Client: A phenylalanine sits exposed on one strand of this bacterial DUF503 domain-containing protein, beside a run of valines bordered by acidic residues. How does the nanobody meet that surface?

Target: MIIGLRTVELFIPHAQSLKEKRQVLRRIKDRVKSKLNVSYSEIDHQDKWQRSCLGFVTIANRRVDIDRRLDSIIRIIEADDRVVVVEMEQEYL

Starting nanobody: QVKLEESGGGLVQAGGSLRLSCAASGRTIINFNVGWFRQTPGKERELVAAIKWIDDRGHYADSVKGRFTISRDNAKSTVYLQMNSLKPEDTAVYYCAAFSSSDRKSYWGPGTQVTVSS

Modelled complex:
Amino acid sequence: MIIGLRTVELFIPHAQSLKEKRQVLRRIKDRVKSKLNVSYSEIDHQDKWQRSCLGFVTIANRRVDIDRRLDSIIRIIEADDRVVVVEMEQEYL
Amino acid sequence: QVKLEESGGGLVQAGGSLRLSCAASGRTIINFNVGWFRQTPGKERELVAAIKWIDDRGHYADSVKGRFTISRDNAKSTVYLQMNSLKPEDTAVYYCAAFSSSDRKSYWGPGTQVTVSS
């Protein structure tokens, strides 16, 4: 059993309120949850309109399965034209 | 491996302009998102501008919108930050960072000092 953790730093350049930021993040969350078995949370920058750090965690038996799943999340995020990924980290536990 | 190096910093009077460069070596950064960050002592690092790998459209923090322009030259594997109408509040160390989804990580330069005198 391997636990994969990925943190993703986002820039949300057009958000003009926390409400607008949350709408952008909700769209991402809904697409990720509808397609993938992962847990998600905003883990930093909760008080900033143009920034967010998202944490994703998942469990699988092999690192390749973790990597494939978390890479799919990045593709979903990168496809959203309202955000820019500016930093990412990954760990295995 | 990718190595980033910023250049173009220095001392400039308020109202002046500077152009920062972020040059990549080792590998091209044509497929990377690139961002410019700045930091003053005692404060957290602030995102200033970013450009997505898939297009050349710049994105800006509200504090610099209309004054700064980010651009890239893929042939030189270099990203630029044109800073116009500089203010003393823009004084900081400026860092470039490049994100690669295929590497699952970001690379950071060592930073370049920008000082804007009044």

Consultant: Numbering each chain sequentially, that is target F11, covered by binder L47, A50 and H59. Binder N33, K52, F99 and S106 line the target's E78 to M88 stretch. All structures and binding effects here are computed predictions, not laboratory measurements. Each mutant builds on the template, the best nanobody so far.

Client: Would R104E help or hurt the interaction?

Consultant: Hurt, and badly, the prediction says. Binder R104 forms salt bridges with target D67 and D71 and lies against M88. With glutamate, no reliable pose emerges, plausibly because attraction becomes repulsion.

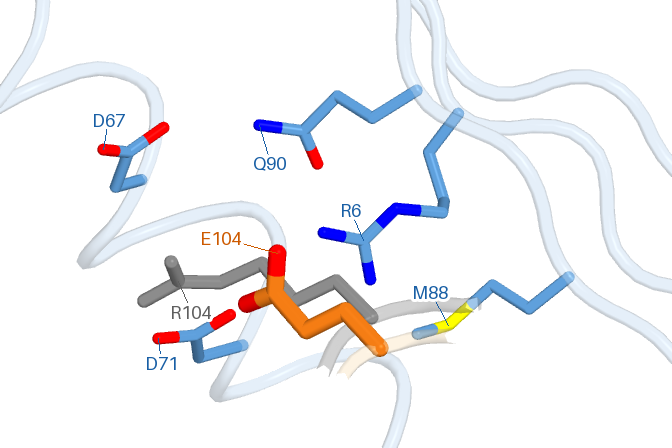
R104E, old side chain gray and new orange, with target R6, D67, D71 and M88 in blue. Throughout, dashed lines are the polar contacts of just the one model drawn; the text counts only contacts that most of the models share.

Client: Is A50I/S101K a gain-of-affinity pair?

Consultant: No, predicted affinity falls sharply. Isoleucine extends the contact from target F11 to V84 and V86, but binder N33 loses target V84. Lysine, replacing a serine that scarcely made contact, meets target I74 near positively charged R75. Crowding or repulsion could be responsible.

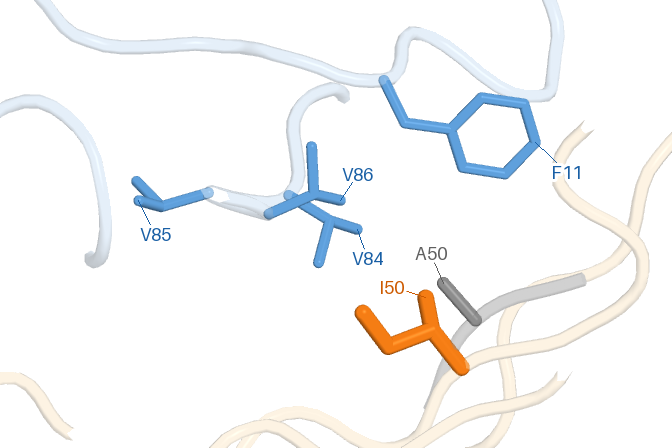
A50I with target F11, V84 and V86.

Client: Is N33F/R104D bad news for binding?

Consultant: Yes, modelled binding suffers greatly, with no dependable placement. Phenylalanine cannot reproduce asparagine's hydrogen bonds to target E78 and the V85 backbone, and aspartate would face the target's acidic helix.

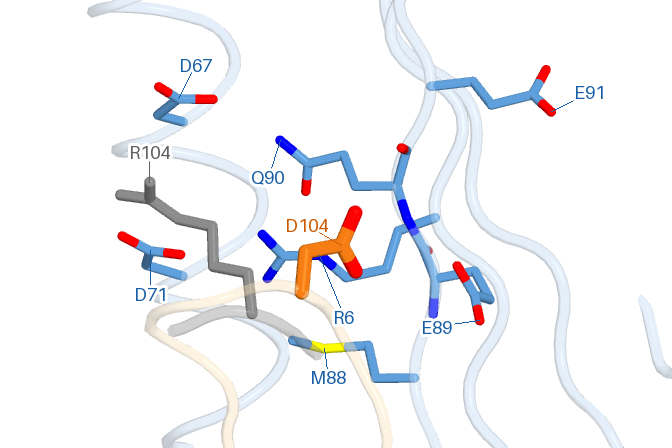
R104D laid onto the template's pose, with target R6, D67 and D71.

Client: Does K52S/S106D help or hurt?

Consultant: It is predicted to hurt severely, leaving the pose uncertain. Binder K52 hydrogen-bonds to the target backbone at E78, D80 and V83, probably beyond serine's reach. Binder S106 bonds to the target V86 backbone beside E87, an unwelcoming neighbour for aspartate.

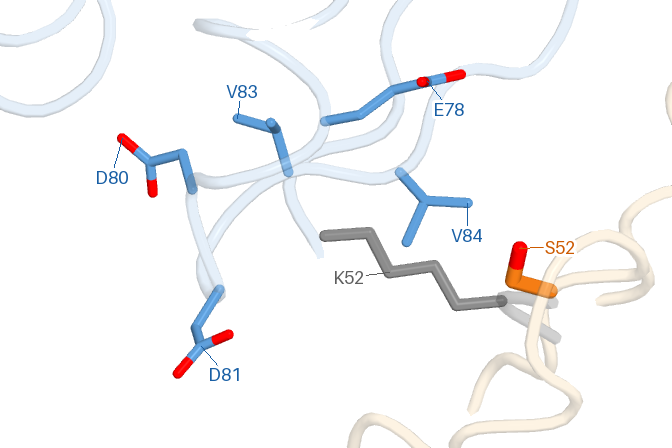
K52S with target E78, D80 and V83.

Client: Does N33I/S106N gain affinity?

Consultant: No, expected affinity drops steeply, and no convincing complex forms. Isoleucine lacks the amide that bonded target E78 and V85, while asparagine may fit poorly in serine's place.

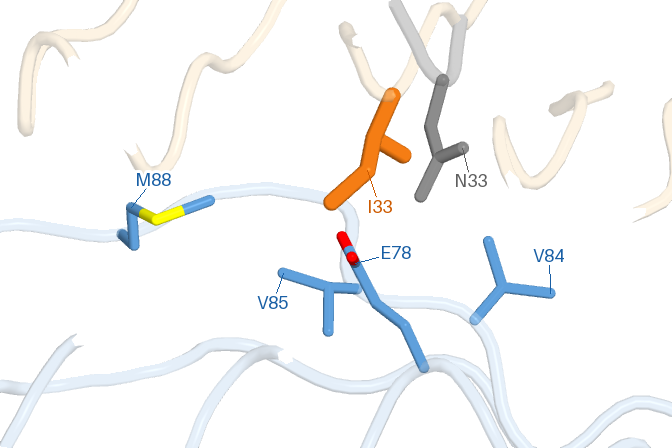
N33I with target E78, V84 and V85.

Client: Frankly, is N33A/F99G bad news?

Consultant: Yes, predicted binding is far weaker. Alanine gives up both hydrogen bonds and merely brushes target V85. Glycine removes the ring resting on target V85 and M88, probably leaving a gap.

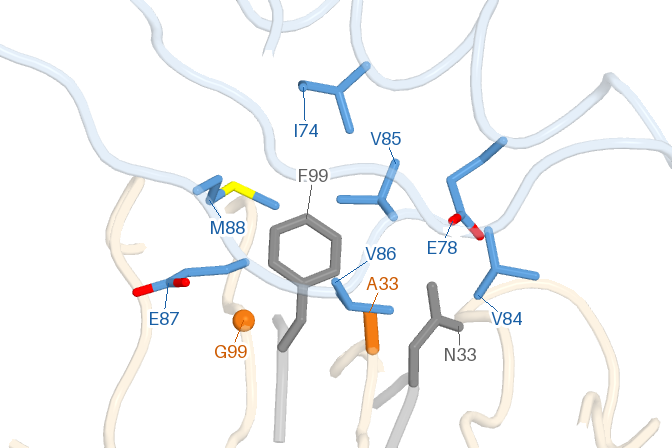
N33A/F99G with target E78, V85 and M88.

Client: Would A50P/S100A help or hurt?

Consultant: Hurt, by the prediction. Proline adds target V84 and V86 to the F11 contact, and position 100 stops grazing target M88. As in the A50I mutant, binder N33 loses target V84, suggesting that bulk at 50 disturbs its neighbours.

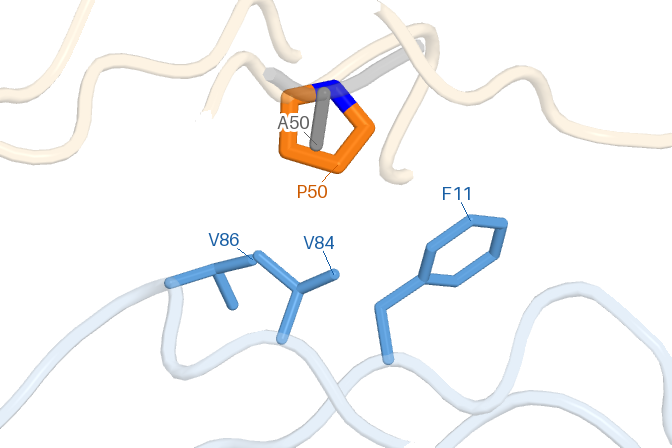
A50P with target F11, V84 and V86.

Client: Is A50V/S106D an affinity gain?

Consultant: No, it is a large computed loss, without a trustworthy pose. Valine enlarges the side chain facing target F11, and aspartate again brings negative charge toward target E87. Either could contribute.

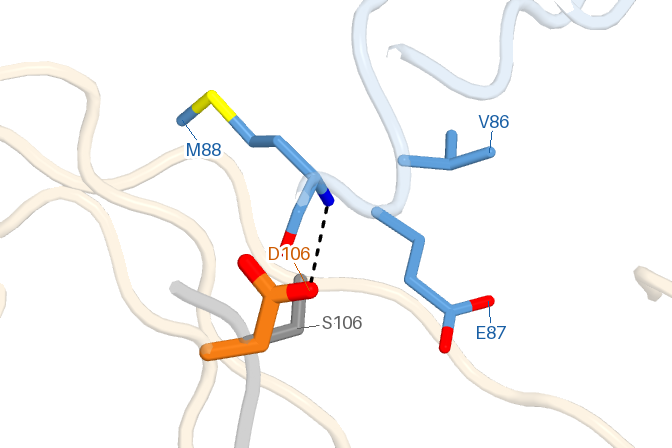
S106D with target V86, E87 and M88.

Client: Does F99W/S106D spell trouble?

Consultant: Yes, modelled binding deteriorates heavily and the placement is unresolved. Tryptophan may be too large against target V85 and M88, but the accompanying aspartate prevents a separate verdict.

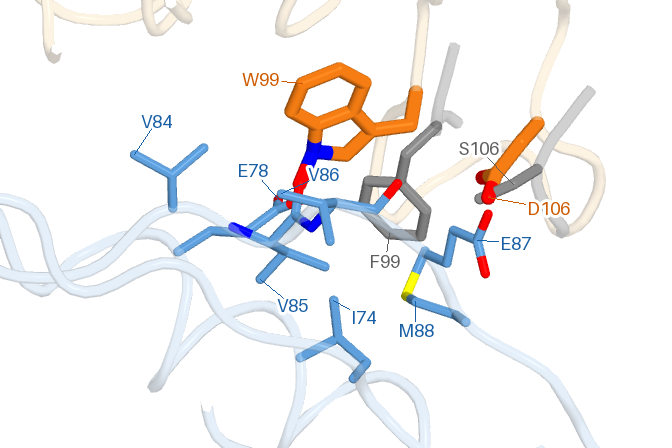
F99W/S106D with target V85, E87 and M88.

Client: Will I54T/S101A help or hurt?

Consultant: Help, according to the prediction, so both mutations enter the template. Position 54 makes no lasting contact before or after. Alanine, like serine, skims target I74 and M88, and now E78 too. Such faint contacts don't explain the gain.

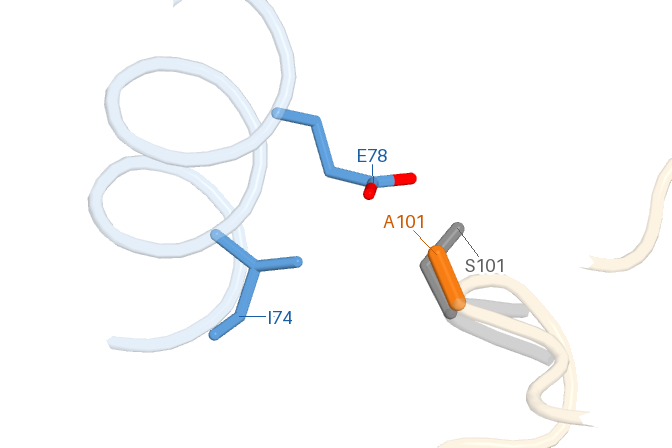
S101A with target I74 and E78.

Client: Does N33H/H59I raise affinity?

Consultant: No, predicted affinity is much lower. Histidine at 33 keeps the bond to target E78 but loses V84 and the V85 backbone. Isoleucine at 59 retains target P13 while releasing F11 and V84, so both positions cover less of the strands.

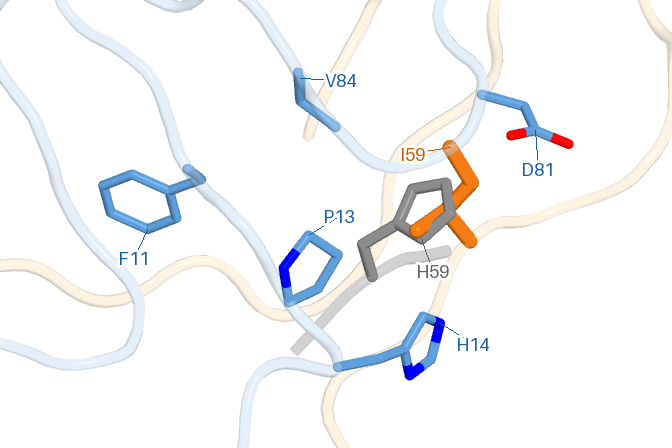
H59I with target F11, P13 and V84.

Client: Is K105Q/S106K bad news for binding?

Consultant: Yes, very bad in the prediction, which finds no reliable arrangement. Binder K105 only grazed target M88, so replacing the serine bonded to the target backbone is the likelier cause, though it isn't isolated.

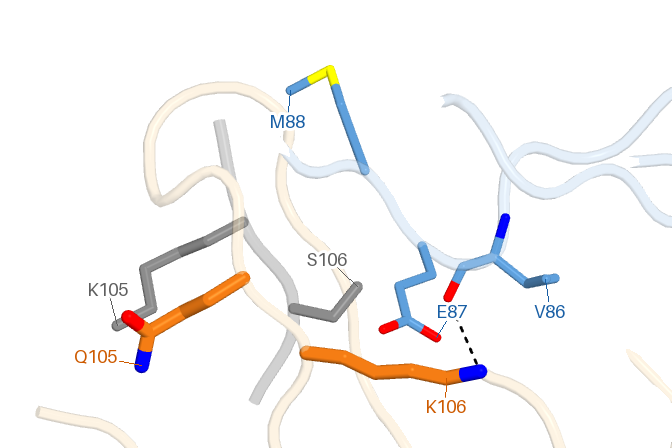
K105Q/S106K with target V86, E87 and M88.

Client: Would K52I/R104K strengthen or weaken the interaction?

Consultant: It is expected to weaken it greatly. Isoleucine still touches target V84 but forfeits lysine's backbone bonds. Lysine at 104 keeps the salt bridge to target D71 and loses D67, suggesting that arginine's broad tip spans the pair better.

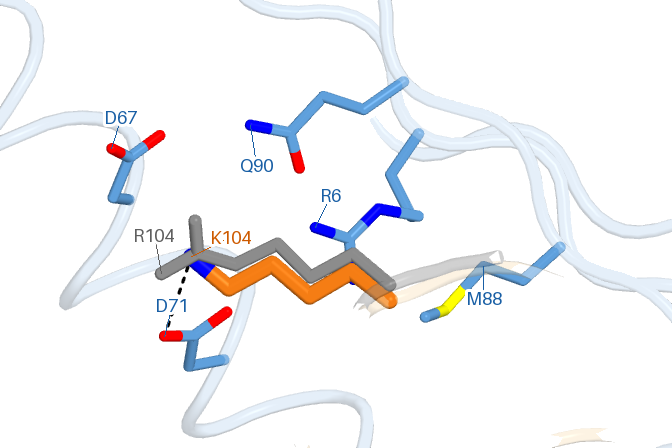
R104K with target R6, D67, D71 and M88.

Client: Is D56N/K105R a gain-of-affinity pair?

Consultant: Yes, computed affinity improves, and this mutant becomes the template. Position 56 still has no steady contact, and 105 still just brushes target M88. Binder R104 gains contact with target Q90, so the benefit may be indirect.

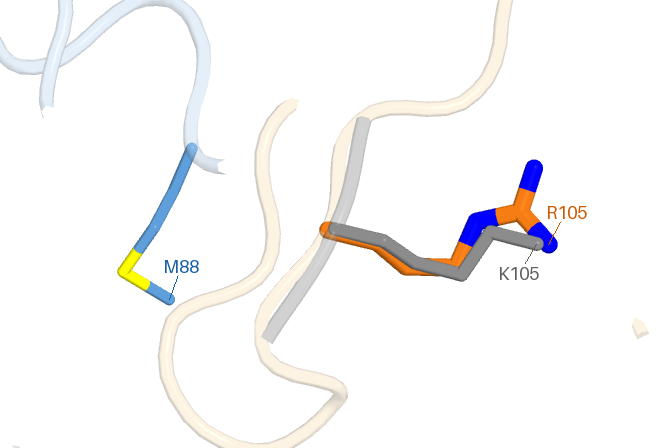
K105R with target M88.

Client: Plainly, is N33R/R104G bad news?

Consultant: Yes, predicted binding suffers severely, with no credible pose. Glycine cannot form the salt bridges to target D67 and D71. Arginine at 33 complements target E78 in charge, but may be too long for asparagine's place beside the V85 backbone.

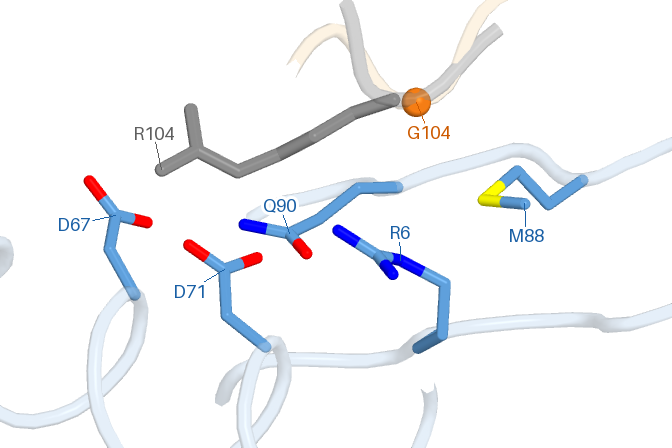
R104G with target D67, D71 and Q90.

Client: Would F99N/R104E help or hurt?

Consultant: Hurt, as modelled. Asparagine keeps target V85 and M88 and bonds to the V85 backbone, but loses V86 and E87. Glutamate gives up the salt bridges and sits near target D67, though it hydrogen-bonds to target Y92. Those new bonds may explain why this loss is milder than with R104E earlier.

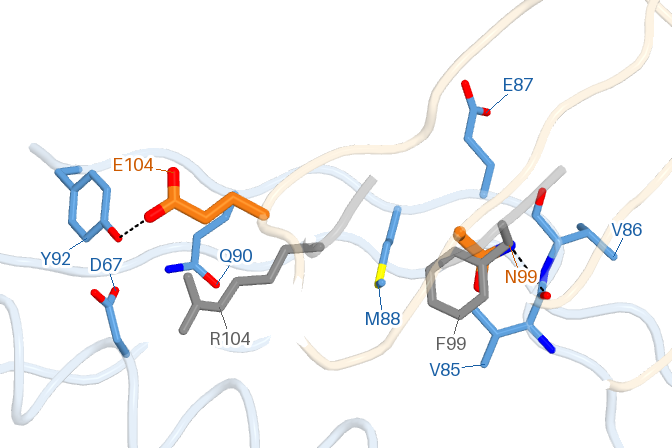
F99N/R104E with target D67, V85, M88 and Y92.

Client: Is F99V a gain-of-affinity substitution?

Consultant: Yes, predicted affinity improves, and V99 joins the template. Valine touches target V85 through M88, as phenylalanine did. Binder R104 and S106 now pair backbone to backbone with target Q90 and M88, although some contacts go, including binder W53's bond to target E78. The smaller hydrophobic side chain probably lets CDR3 settle along the strand.

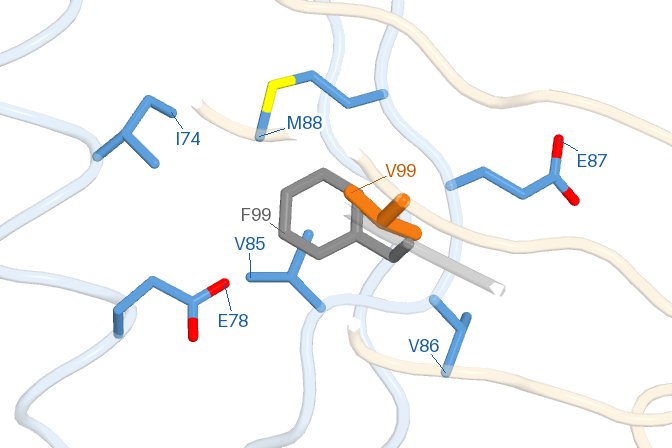
F99V with target V85, V86, E87 and M88.

Client: Is S106R bad news for binding?

Consultant: Yes, modelled binding falls a long way. Arginine gains a salt bridge with target E87 and keeps the backbone pairing, but loses serine's side-chain bond to the target M88 backbone. A small hydroxyl apparently suits this spot better than a complementary charge.

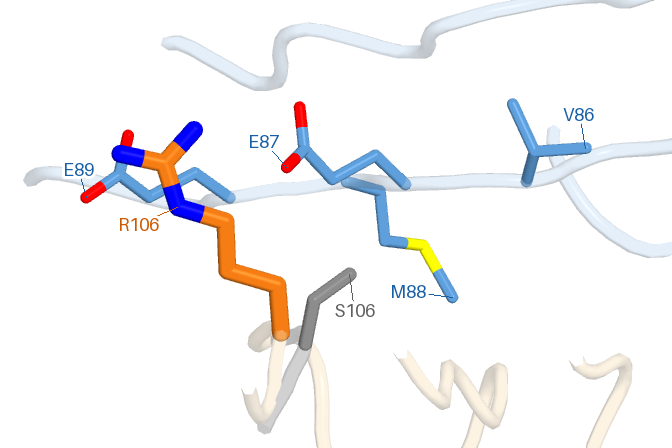
S106R with target E87 and M88.

Client: Would N33I alone help or hurt?

Consultant: Hurt greatly, the prediction says, with no dependable pose. Isoleucine is close to asparagine in size and might suit target V84, but cannot hydrogen-bond to E78 or the V85 backbone. That points to the amide's importance.

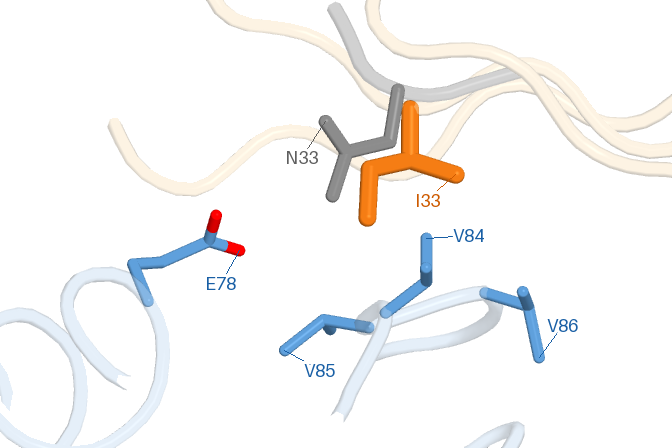
N33I laid onto the template's pose, with target E78, V84 and V85.

Client: Which design comes out best?

Consultant: The one carrying I54T/D56N/F99V/S101A/K105R, predicted to bind far better than the start, with a confidently modelled interface: QVKLEESGGGLVQAGGSLRLSCAASGRTIINFNVGWFRQTPGKERELVAAIKWTDNRGHYADSVKGRFTISRDNAKSTVYLQMNSLKPEDTAVYYCAAVSASDRRSYWGPGTQVTVSS

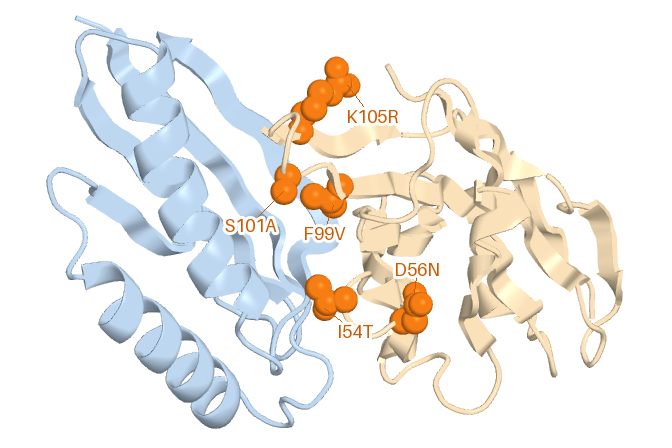
The final complex, target pale blue and binder pale orange, with side chains that differ from the start as orange spheres.

Client: So what does this target want from a binder?

Consultant: The predictions favor hydrophobic cover on its strands, held by well-placed hydrogen bonds. Binder L47 and H59 cover target F11, binder F37 meets target V86, and a compact valine at 99 lies along target V85 to M88. They favor asparagine at 33 for target E78 and V85, lysine at 52 for the target backbone around D80, and serine at 106 for the target M88 backbone. Arginine at 104 bridges target D67 and D71, while framework E44 and R45 pair with target K48 and E87.

They disfavor an acid at 104, isoleucine at 33 and a long basic side chain at 106. Paired mutations also suggest avoiding other replacements at 33, extra bulk at 50, loss of lysine at 52 and aspartate at 106. Above all, the predictions favor keeping the hydrogen bonds to the target's backbone, even over adding a salt bridge.